Residue replacements in an antibody Fv directed at an archaeal methyltransferase

The target is an archaeal class I SAM-dependent methyltransferase, or possibly one domain of it. The site spans strands near its C-terminus, the adjoining loops and parts of nearby helices. All structures and binding effects described here come from computational prediction, not from experiment.

Target sequence: MQIEFFDKIYDSWKPKQLEKFEQLLPILKPFIRSSHSLLDLGIGRAWFESFLLDRSIRLSRIVGADINQFLVSPRLSWVQYEFSKNFQTQEKFDWVVCFDSLHLLQDKNVLKFLKPKGIALISLPVSLMREIPKFENSEILHEGFIGVQEKDYFQLLQSK

Starting Fv: VH: EVQLVESGGGLVQPGGSLRLSCAASGFTLSDSYIHWVRQAPGKGLEWVASIFDSVGLESYADSVKGRFTISADTSKNTAYLQMNSLRAEDTAVYYCARKSNKVNGGTTTFLSGMEYWGQGTLVTVSS VL: DIQMTQSPSSLSASVGDRVTITCRASQSISNLLAWYQQKPGKAPKLLIYSASKLQSGVPSRFSGSRSGTDFTLTISSLQPEDFATYYCQQDSPFTKTFGQGTKVEIK

This is the structural model for those sequences.
Amino acid sequence: MQIEFFDKIYDSWKPKQLEKFEQLLPILKPFIRSSHSLLDLGIGRAWFESFLLDRSIRLSRIVGADINQFLVSPRLSWVQYEFSKNFQTQEKFDWVVCFDSLHLLQDKNVLKFLKPKGIALISLPVSLMREIPKFENSEILHEGFIGVQEKDYFQLLQSK
Amino acid sequence: EVQLVESGGGLVQPGGSLRLSCAASGFTLSDSYIHWVRQAPGKGLEWVASIFDSVGLESYADSVKGRFTISADTSKNTAYLQMNSLRAEDTAVYYCARKSNKVNGGTTTFLSGMEYWGQGTLVTVSS
Amino acid sequence: DIQMTQSPSSLSASVGDRVTITCRASQSISNLLAWYQQKPGKAPKLLIYSASKLQSGVPSRFSGSRSGTDFTLTISSLQPEDFATYYCQQDSPFTKTFGQGTKVEIK
């Protein structure tokens, strides 16, 4: 019952998130390599990861963190899922992504998980864009607005 | 060819009102980040207000909050600055400017700075 | 509130000189900084965006750099058309703050 209810809510959001991923892909693709590792903070039902697979974009390692456990596609069973309110790791990643989740994190300093020259992609609804902190020791590669029905502000950042 | 043309400047008494227009051509104004920047005679540049109409984003400098309102009319491809309760220190040339952007595969991203500027319109607040 | 402290307020230089103008931000602004040139009676012209990237059509003698919250505009060999006032501008999503300007005059 509880999982089925969350599944129905997330299914109603999926088309809106896919529109945002489609708009982001041309910006992200020049930076993606198959050898890269990725941390997804607020992974949910792994729609971003499914989107990448549907486009034949593969990564060597994905770790997904969320406070909730969701049903995900069996084709993503190789992803490492971590269910925690305060995810912590000493591991560093080539990518950190955080879609519509940054404002819910206890520690918004998400670039701490990046390798040197690693790339972060942060997005929030426009109404919440003030929740994005100023990230030290980084450069903004791109910023802008995405989405058609529900608009997000995003930043693509590179750590030093 | 991107162009911005300001109009509506003139002489107004303190406490009065004036509406500036910024007519845009060569791009869709409602899908662009548009700014008003002013320059008092012999002084530096001062940002006044910004709008990104299609995302509902508006912002204002503290010096004009509550007195000035930025808006856009998509059908006319024009931005406006409604200036109320005008003061002598509002005397300036007012520029309309568009934030720099880059198009990547149908998605527009922003660069820092303002690439396109109009030629300005003079507002004089004097009794 | 982000303040931009630009220095010097004016300088005198000869054609061929290397000119350096600095801005300091009161807090981190990442690379969200632009440099402008303005001549009397004209709108500002964008020279440098994202702290260090040269705008299209701007001569390569102009360059920008960043060290933390310190930003620098350099003109490697001053030309007669470069006598103007220069402004830096922080370009956060919420506010835009200009430095007070630097007038570059003929010596």
């Amino acid at each position: 019952m509880q999982i089925e209810f969350f599944d129905k809510i997330y299914d109603s959001w999926k088309p809106k998130q896919l529109e945002k991923f489609e708009q982001l892909l041309p910006i992200l693709k020049p930076f993606i390599r198959s050898s890269h590792s990725l941390l997804d903070l607020g992974i949910g039902r792994a729609w971003f990861e499914s989107f990448l697979l549907d486009r034949s974009i593969r990564l060597s390692r994905i770790v997904g963190a969320d406070i909730n456990q969701f049903l995900v596609s069996p084709r993503l069973s190789w992803v490492q899922y971590e269910f925690s309110k305060n995810f912590q790791t000493q591991e560093k990643f080539d990518w950190v992504v955080c879609f519509d989740s940054l404002h819910l994190l206890q520690d918004k300093n998400v670039l701490k998980f990046l390798k040197p020259k690693g790339i972060a992609l942060i997005s929030l609804p426009v109404s919440l864009m003030r929740e994005i902190p100023k990230f030290e020791n980084s450069e903004i590669l791109h910023e802008g607005f995405i989405g058609v029905q529900e608009k997000d502000y995003f930043q693509l950042l590179q750590s030093k | 060819e991107v162009q911005l043309v300001e109009s509506g400047g003139g002489l107004v008494q303190p406490g009065g009102s004036l509406r500036l227009s910024c007519a845009a051509s060569g791009f869709t104004l409602s899908d662009s980040y548009i700014h008003w920047v002013r320059q008092a005679p012999g002084k530096g540049l001062e940002w006044v207000a910004s709008i990104f109409d299609s995302v509902g984003l508006e912002s204002y400098a503290d010096s004009v909050k509550g007195r000035f309102t930025i808006s856009a009319d998509t059908s006319k491809n024009t931005a406006y600055l409604q200036m109320n309760s005008l003061r002598a220190e509002d005397t300036a040339v007012y520029y309309c400017a568009r934030k720099s952007n880059k198009v990547n595969g149908g998605t527009t991203t922003f660069l820092s700075g303002m690439e396109y500027w109009g030629q300005g319109t003079l507002v004089t607040v004097s009794s | 509130d982000i303040q931009m402290t630009q220095s010097p307020s004016s300088l005198s230089a000869s054609v061929g000189d290397r000119v350096t103008i600095t801005c300091r931000a009161s807090q981190s602004i990442s690379n969200l900084l632009a440099w402008y040139q303005q001549k009397p009676g004209k709108a500002p012209k964008l020279l440098i965006y994202s702290a260090s990237k040269l705008q299209s059509g701007v001569p390569s003698r102009f360059s920008g750099s960043r060290s933390g919250t310190d930003f620098t505009l350099t003109i490697s060999s001053l030309q007669p058309e470069d006598f103007a006032t220069y402004y830096c501008q922080q370009d956060s999503p919420f506010t835009k703050t200009f430095g007070q300007g630097t007038k570059v005059e003929i010596k």

Heavy- and light-chain residues carry the prefixes H: and L:, and target residues have none. Numbering is sequential along each chain rather than by an antibody scheme. Initially, CDR-H3 runs from the helix bearing Q23 and I27 to strand residues H142 to F145, and CDR-H2 meets F145, K151 and M129. CDR-L1 lies beside K134 and S138 to I140, while CDR-L3 meets M129, R130 and Y153. Each mutant is compared with the parent, meaning the best design so far.

(1) It is through H:K99->N + L:P93->Q + L:F94->W that the binder is modified, and its predicted affinity falls sharply. In the parent, H:K99 grazes E143, L:P93 rests against M129 and Y153, and L:F94 against M129 and R130. The mutant cannot be placed reliably, so its contacts are unknown. Losing the rigid proline while enlarging its neighbour may distort CDR-L3. The starting design remains the parent.

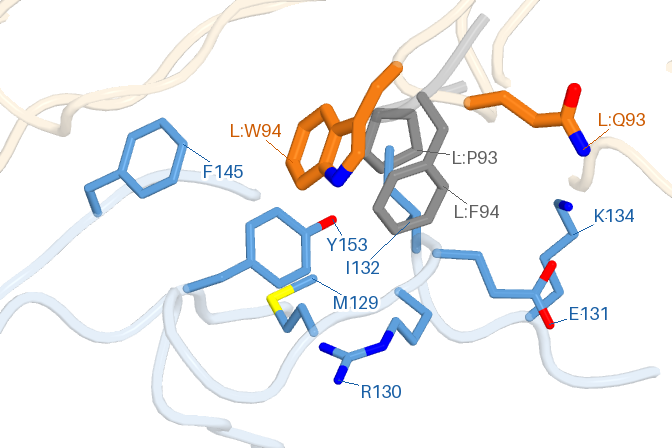
L:F94->W and L:P93->Q near M129, R130 and Y153, with old side chains gray, new ones orange and target residues blue. Only one of the repeated predictions is pictured each time, with dashes for its possible hydrogen bonds; the text counts only contacts that most of the models share.

(2) Computed binding strength for H:V55->Y + L:S28->D + L:N31->Y is far lower than for the parent. Originally, H:V55 lies against F145 and K151, L:S28 brushes K134, and L:N31 contacts E139 and hydrogen-bonds to the I140 backbone. No dependable complex emerges, and the mutant is discarded. The tyrosines may be too bulky for these positions.

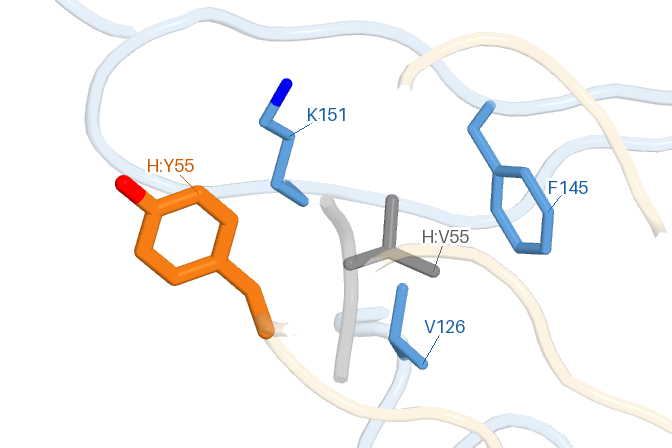
H:V55->Y, laid onto the parent's pose, beside V126, F145 and K151.

(3) Following L:Q27->D + L:N31->W + L:F94->V, the modelled complex shows severely impaired binding. The replacements remove the glutamine that hydrogen-bonds to K134, the asparagine beside E139 and I140, and the ring against M129 and R130. Aspartate could in principle pair with K134, but the binding mode is too uncertain to tell. The parent is kept.

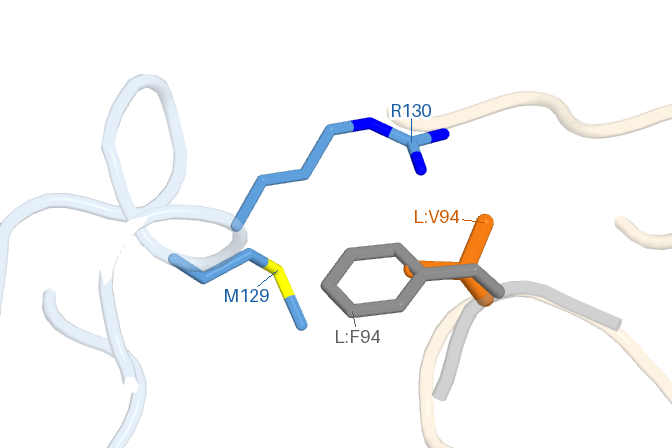
L:F94->V, laid onto the parent's pose, with M129 and R130.

(4) The H:G105->L + H:F110->Q + L:S30->K mutant has lower predicted affinity than the parent. H:L105 leans on P26, which glycine only skims. L:K30 exchanges serine's hydrogen bond to the S138 backbone for one to the K134 backbone, keeps I140 and reaches L157. H:Q110 retains the main-chain bond with E143 but loses the ring's packing against E143, G144 and F145. That loss of nonpolar cover plausibly outweighs the gains, and nothing is carried forward.

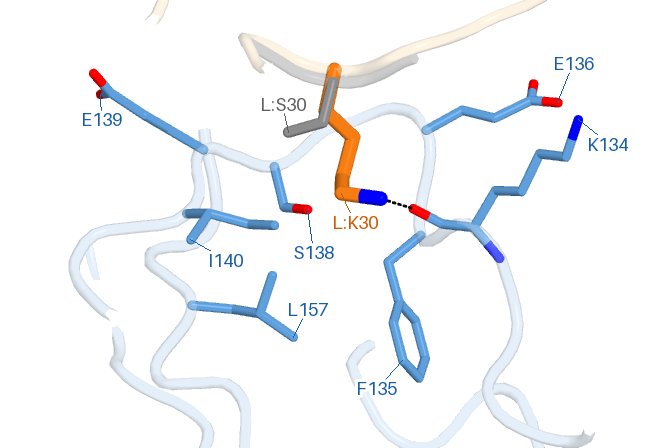
L:S30->K among K134, S138, I140 and L157.

(5) As a result of H:L57->P + H:F110->Y + L:S28->F, predicted affinity decreases. The binder shifts, with L:F28 now lying against I132, P133 and K134. H:P57 gives up M129 and only brushes V126, while H:Y110 keeps F145 but loses the main-chain bond with E143. H:V55 leaves F145 and K151, and L:S30 releases S138. The new aromatic contact apparently cannot repay these losses, so the parent stands.

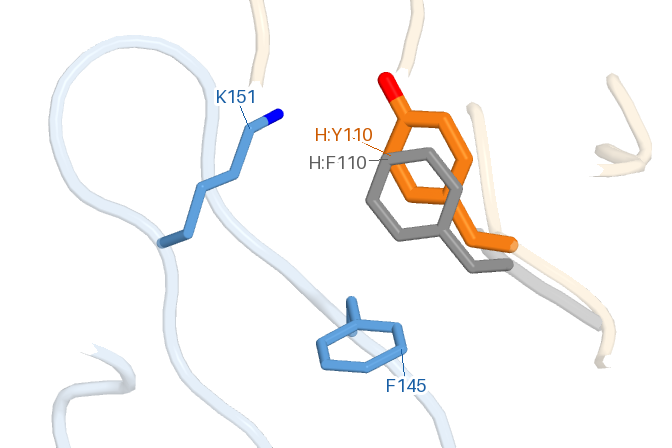
H:F110->Y near F145 and K151, with the parent laid onto the new pose.

(6) It is through H:F52->N + L:Q27->R + L:F94->V that the Fv is altered, and its computed affinity drops steeply. The rings that meet F145 (H:F52) and M129 and R130 (L:F94) are both removed, and a positive charge replaces the hydrogen-bond partner of K134. Any of these could contribute, but no trustworthy structure is available to separate them. The mutant is dropped.

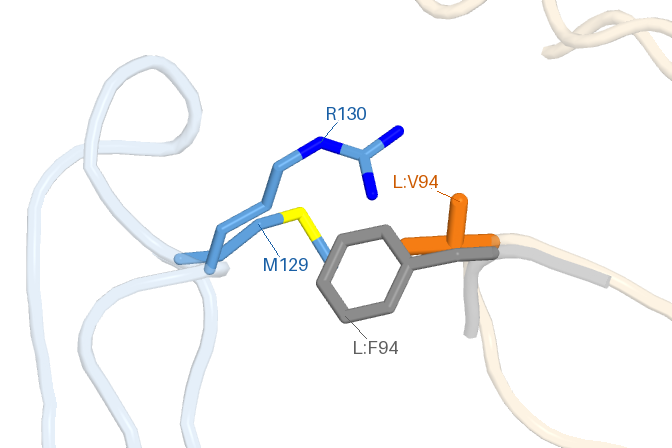
L:F94->V beside M129 and R130, with the mutant laid onto the parent's pose.

(7) Predicted binding for H:T109->D + L:F94->Y is much weaker than for the parent. H:T109 sits against I27, H142 and F154, whereas aspartate only grazes H142 and E143. A carboxylate probably suits this largely nonpolar patch poorly. The binder moves, and L:Y94 leaves M129 and R130 for I132, P133, K134 and I140, hydrogen-bonding to the P133 backbone. CDR-H2 gains I132, but H:V55 and H:L57 lose their original partners. Neither replacement is retained.

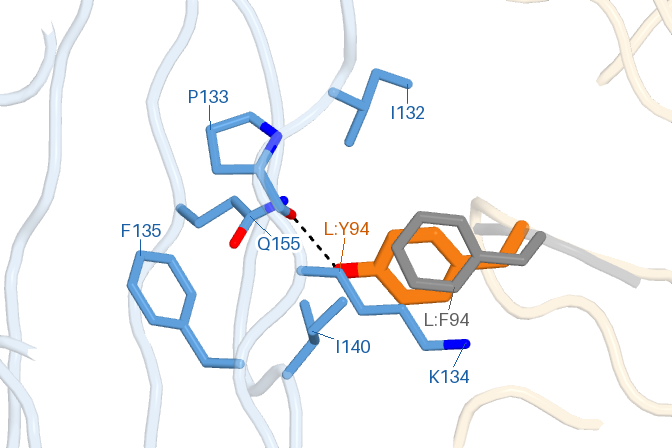
L:F94->Y near I132, P133, K134 and I140, with the parent laid onto the new pose.

(8) Following H:T107->A, the modelled complex shows improved binding. Alanine still touches Q23 but gives up threonine's hydrogen bond to the Q23 backbone and its contact with I27. Meanwhile, neighbouring H:T108 gains a main-chain hydrogen bond with F145. The smaller side chain may let CDR-H3 settle against the strand, a pairing apparently worth more than the bond lost. This mutant becomes the parent.

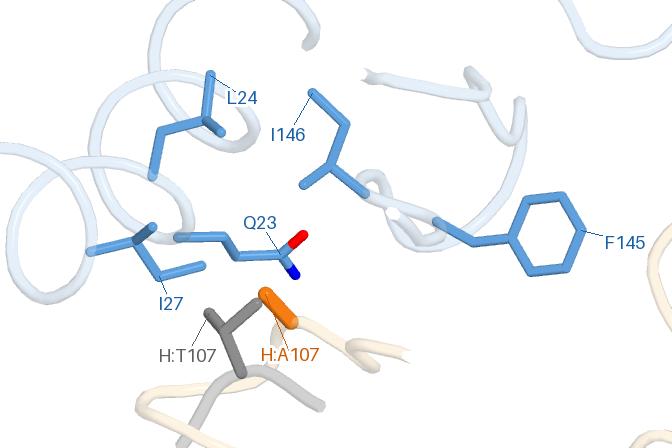
H:T107->A with Q23, I27 and F145.

(9) The H:N104->D + H:T109->L mutant has higher computed affinity than the parent. H:D104, like the asparagine, only skims Q23, P26 and I27. H:L109 keeps threonine's contacts with I27 and F154, and L:L32 gains E143. Leucine probably fills this hydrophobic patch better, consistent with the retreat of aspartate in mutant 7, although its effect is not isolated. Both replacements pass into the new parent.

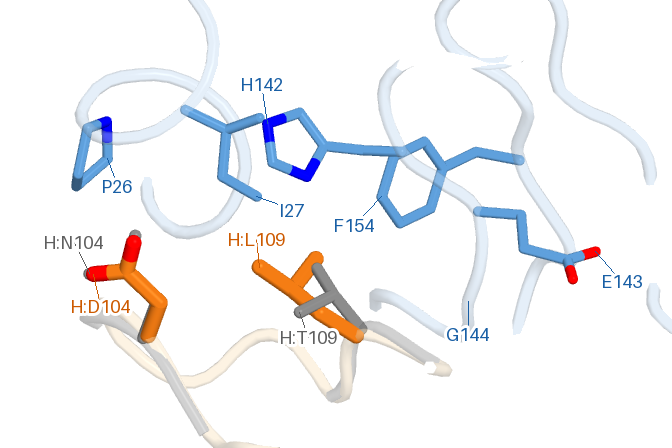
H:T109->L and H:N104->D near P26, I27 and F154.

(10) As a result of H:G105->E + H:T108->N + L:P93->G, predicted affinity decreases markedly. H:E105 makes firmer contact with P26 than glycine does, and H:N108 preserves the main-chain bond with F145. L:G93 trades proline's light contacts with M129, E143 and Y153 for a faint one with I132. L:F94 leaves R130 for E131 and I132, H:L57 exchanges M129 for V126, and L:Q27 releases K134. A more flexible CDR-L3 could underlie this rearrangement. The parent is unchanged.

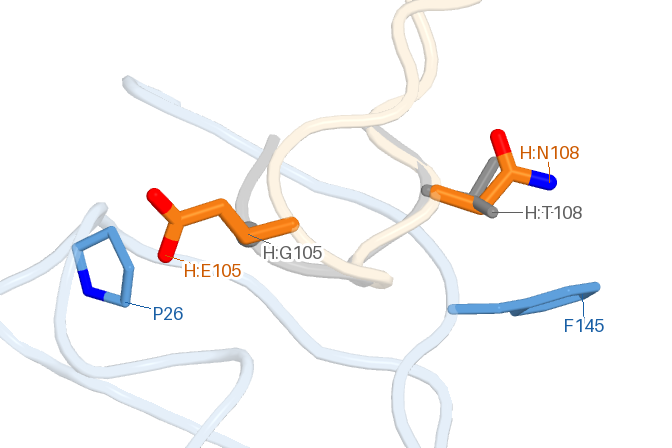
H:T108->N and H:G105->E with F145 and P26.

(11) It is through H:T108->I + H:F110->L + L:S92->Y that the binder is changed, and its predicted affinity rises. H:I108 keeps the main-chain bond with F145 and adds side-chain packing against it. H:L110 preserves phenylalanine's contacts with E143 to F145, including the backbone bond. L:Y92 reaches K134 and I140, where serine has no stable contact. The added nonpolar surface seems to outweigh the loss of H:V55 contact with V126 and of L:L32 contact with E143. All three replacements are carried forward.

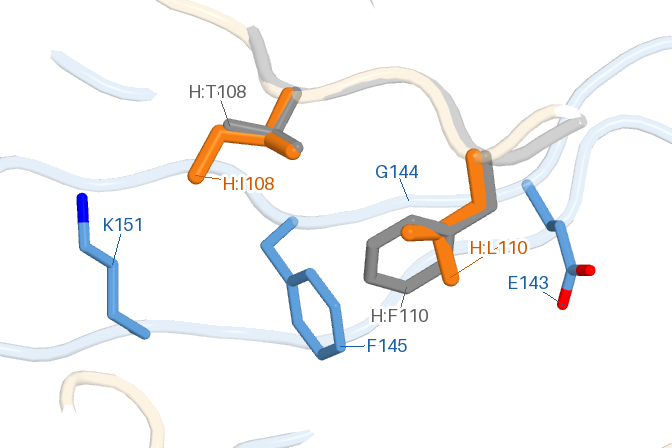
H:F110->L and H:T108->I beside E143, G144 and F145.

(12) Computed binding strength for H:D104->L + L:L32->I + L:F94->L is about level with the parent. H:L104 remains peripheral, L:I32 still meets I140, and L:L94 takes over the ring's contacts with M129 and R130. The L:Q27 bond to K134 is lost. Similar hydrophobic side chains appear acceptable at both light-chain positions, but the parent is retained.

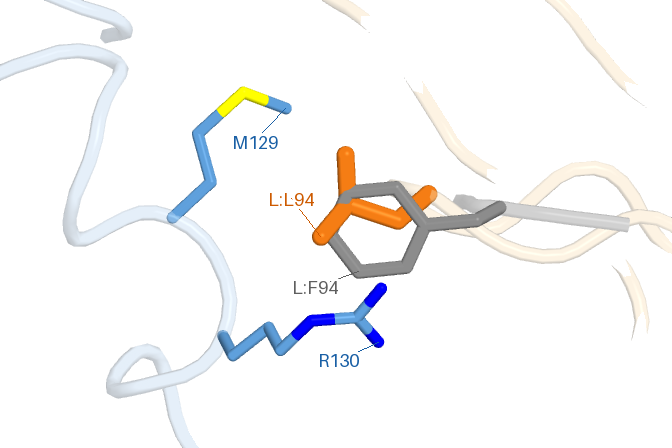
L:F94->L with M129 and R130.

(13) Following H:L110->K, the modelled complex shows impaired binding. Lysine contacts H142 instead of E143, G144 and F145, and the main-chain bond with E143 disappears. L:S30 also loses its bond to the I140 backbone. Despite the nearby glutamate, this position appears to need nonpolar packing rather than positive charge. Leucine stays.

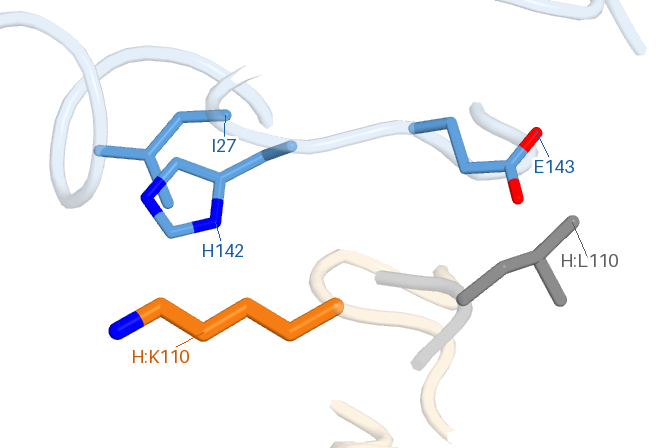
H:L110->K near I27, H142 and E143, with the parent laid onto the new pose.

(14) The H:F52->R + H:L110->V + L:P93->I mutant has far lower predicted affinity than the parent. It places a charge where H:F52 meets F145, shortens the side chain covering E143 to F145, and removes the proline against M129. Its position on the target is unresolved, so the cause cannot be assigned. It is not pursued.

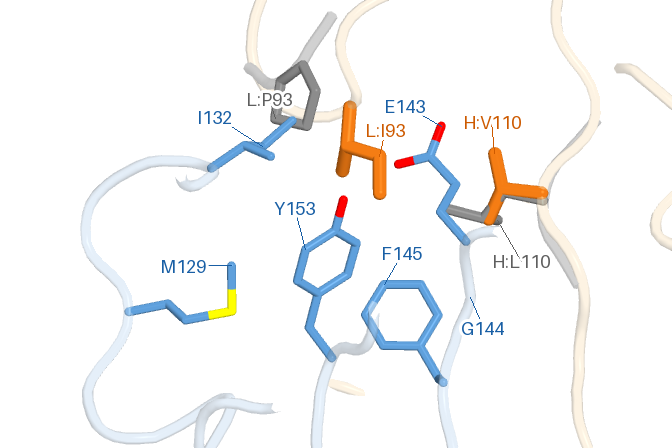
H:L110->V and L:P93->I with M129, E143, G144 and F145.

(15) As a result of H:K99->R + H:D104->I, predicted affinity holds roughly steady. H:R99 forms a salt bridge with E143, where lysine makes no lasting contact, and H:I104 skims Q23 and P26 just as aspartate does. L:R66 gains a salt bridge with E139 and L:S28 a backbone hydrogen bond to K134, while L:N31 loses its bond to I140. The contacts do not explain the absence of a net gain. The parent is kept.

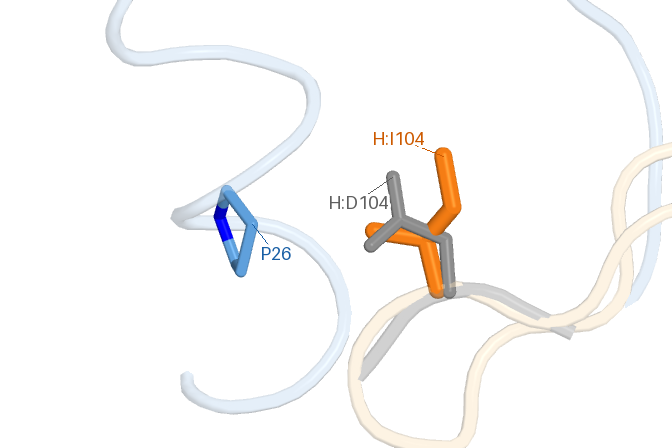
H:D104->I beside P26.

The best design overall is mutant 11, predicted to bind far better than the starting Fv, with a confidently modelled interface. It carries H:N104->D + H:T107->A + H:T108->I + H:T109->L + H:F110->L + L:S92->Y.

Final Fv: VH: EVQLVESGGGLVQPGGSLRLSCAASGFTLSDSYIHWVRQAPGKGLEWVASIFDSVGLESYADSVKGRFTISADTSKNTAYLQMNSLRAEDTAVYYCARKSNKVDGGAILLLSGMEYWGQGTLVTVSS VL: DIQMTQSPSSLSASVGDRVTITCRASQSISNLLAWYQQKPGKAPKLLIYSASKLQSGVPSRFSGSRSGTDFTLTISSLQPEDFATYYCQQDYPFTKTFGQGTKVEIK

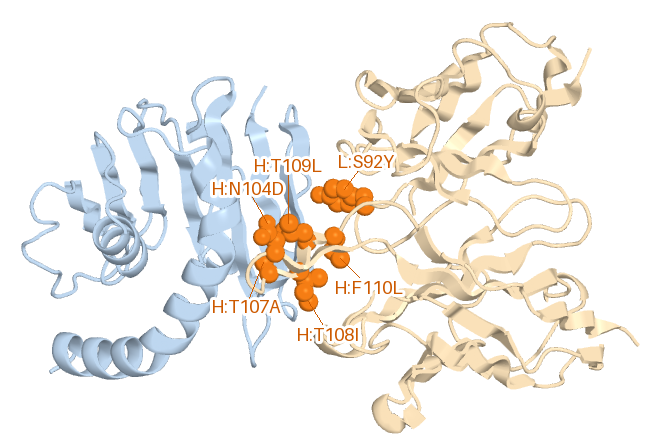
The whole final complex, with the target pale blue, the binder pale orange and side chains that differ from the start as orange spheres.

The predictions favor a CDR-H3 that pairs its backbone with E143 and F145 and presents hydrophobic side chains. This means a small residue at H:107 beside Q23, isoleucine at H:108 against F145, leucine at H:109 against I27 and F154, and leucine or phenylalanine at H:110 over E143 to F145. H:104 is peripheral and appears tolerant. Around this core, they favor nonpolar H:F52, H:V55 and H:L57 against F145, V126 and M129. In the light chain, they favor L:Y92 against K134 and I140, small polar L:S30 and L:N31 along the I140 backbone, L:P93 beside M129, and phenylalanine or leucine at L:94.

The clearest thing to avoid is lysine at H:110. On evidence from combined replacements only, the predictions also disfavor aspartate at H:109, polar residues at H:52, large aromatics at L:31, loss of L:P93, and valine, tyrosine or tryptophan at L:94. Added salt bridges bring no evident predicted benefit, and new peripheral contacts do not appear to compensate for loosening the hold on E143 to F145.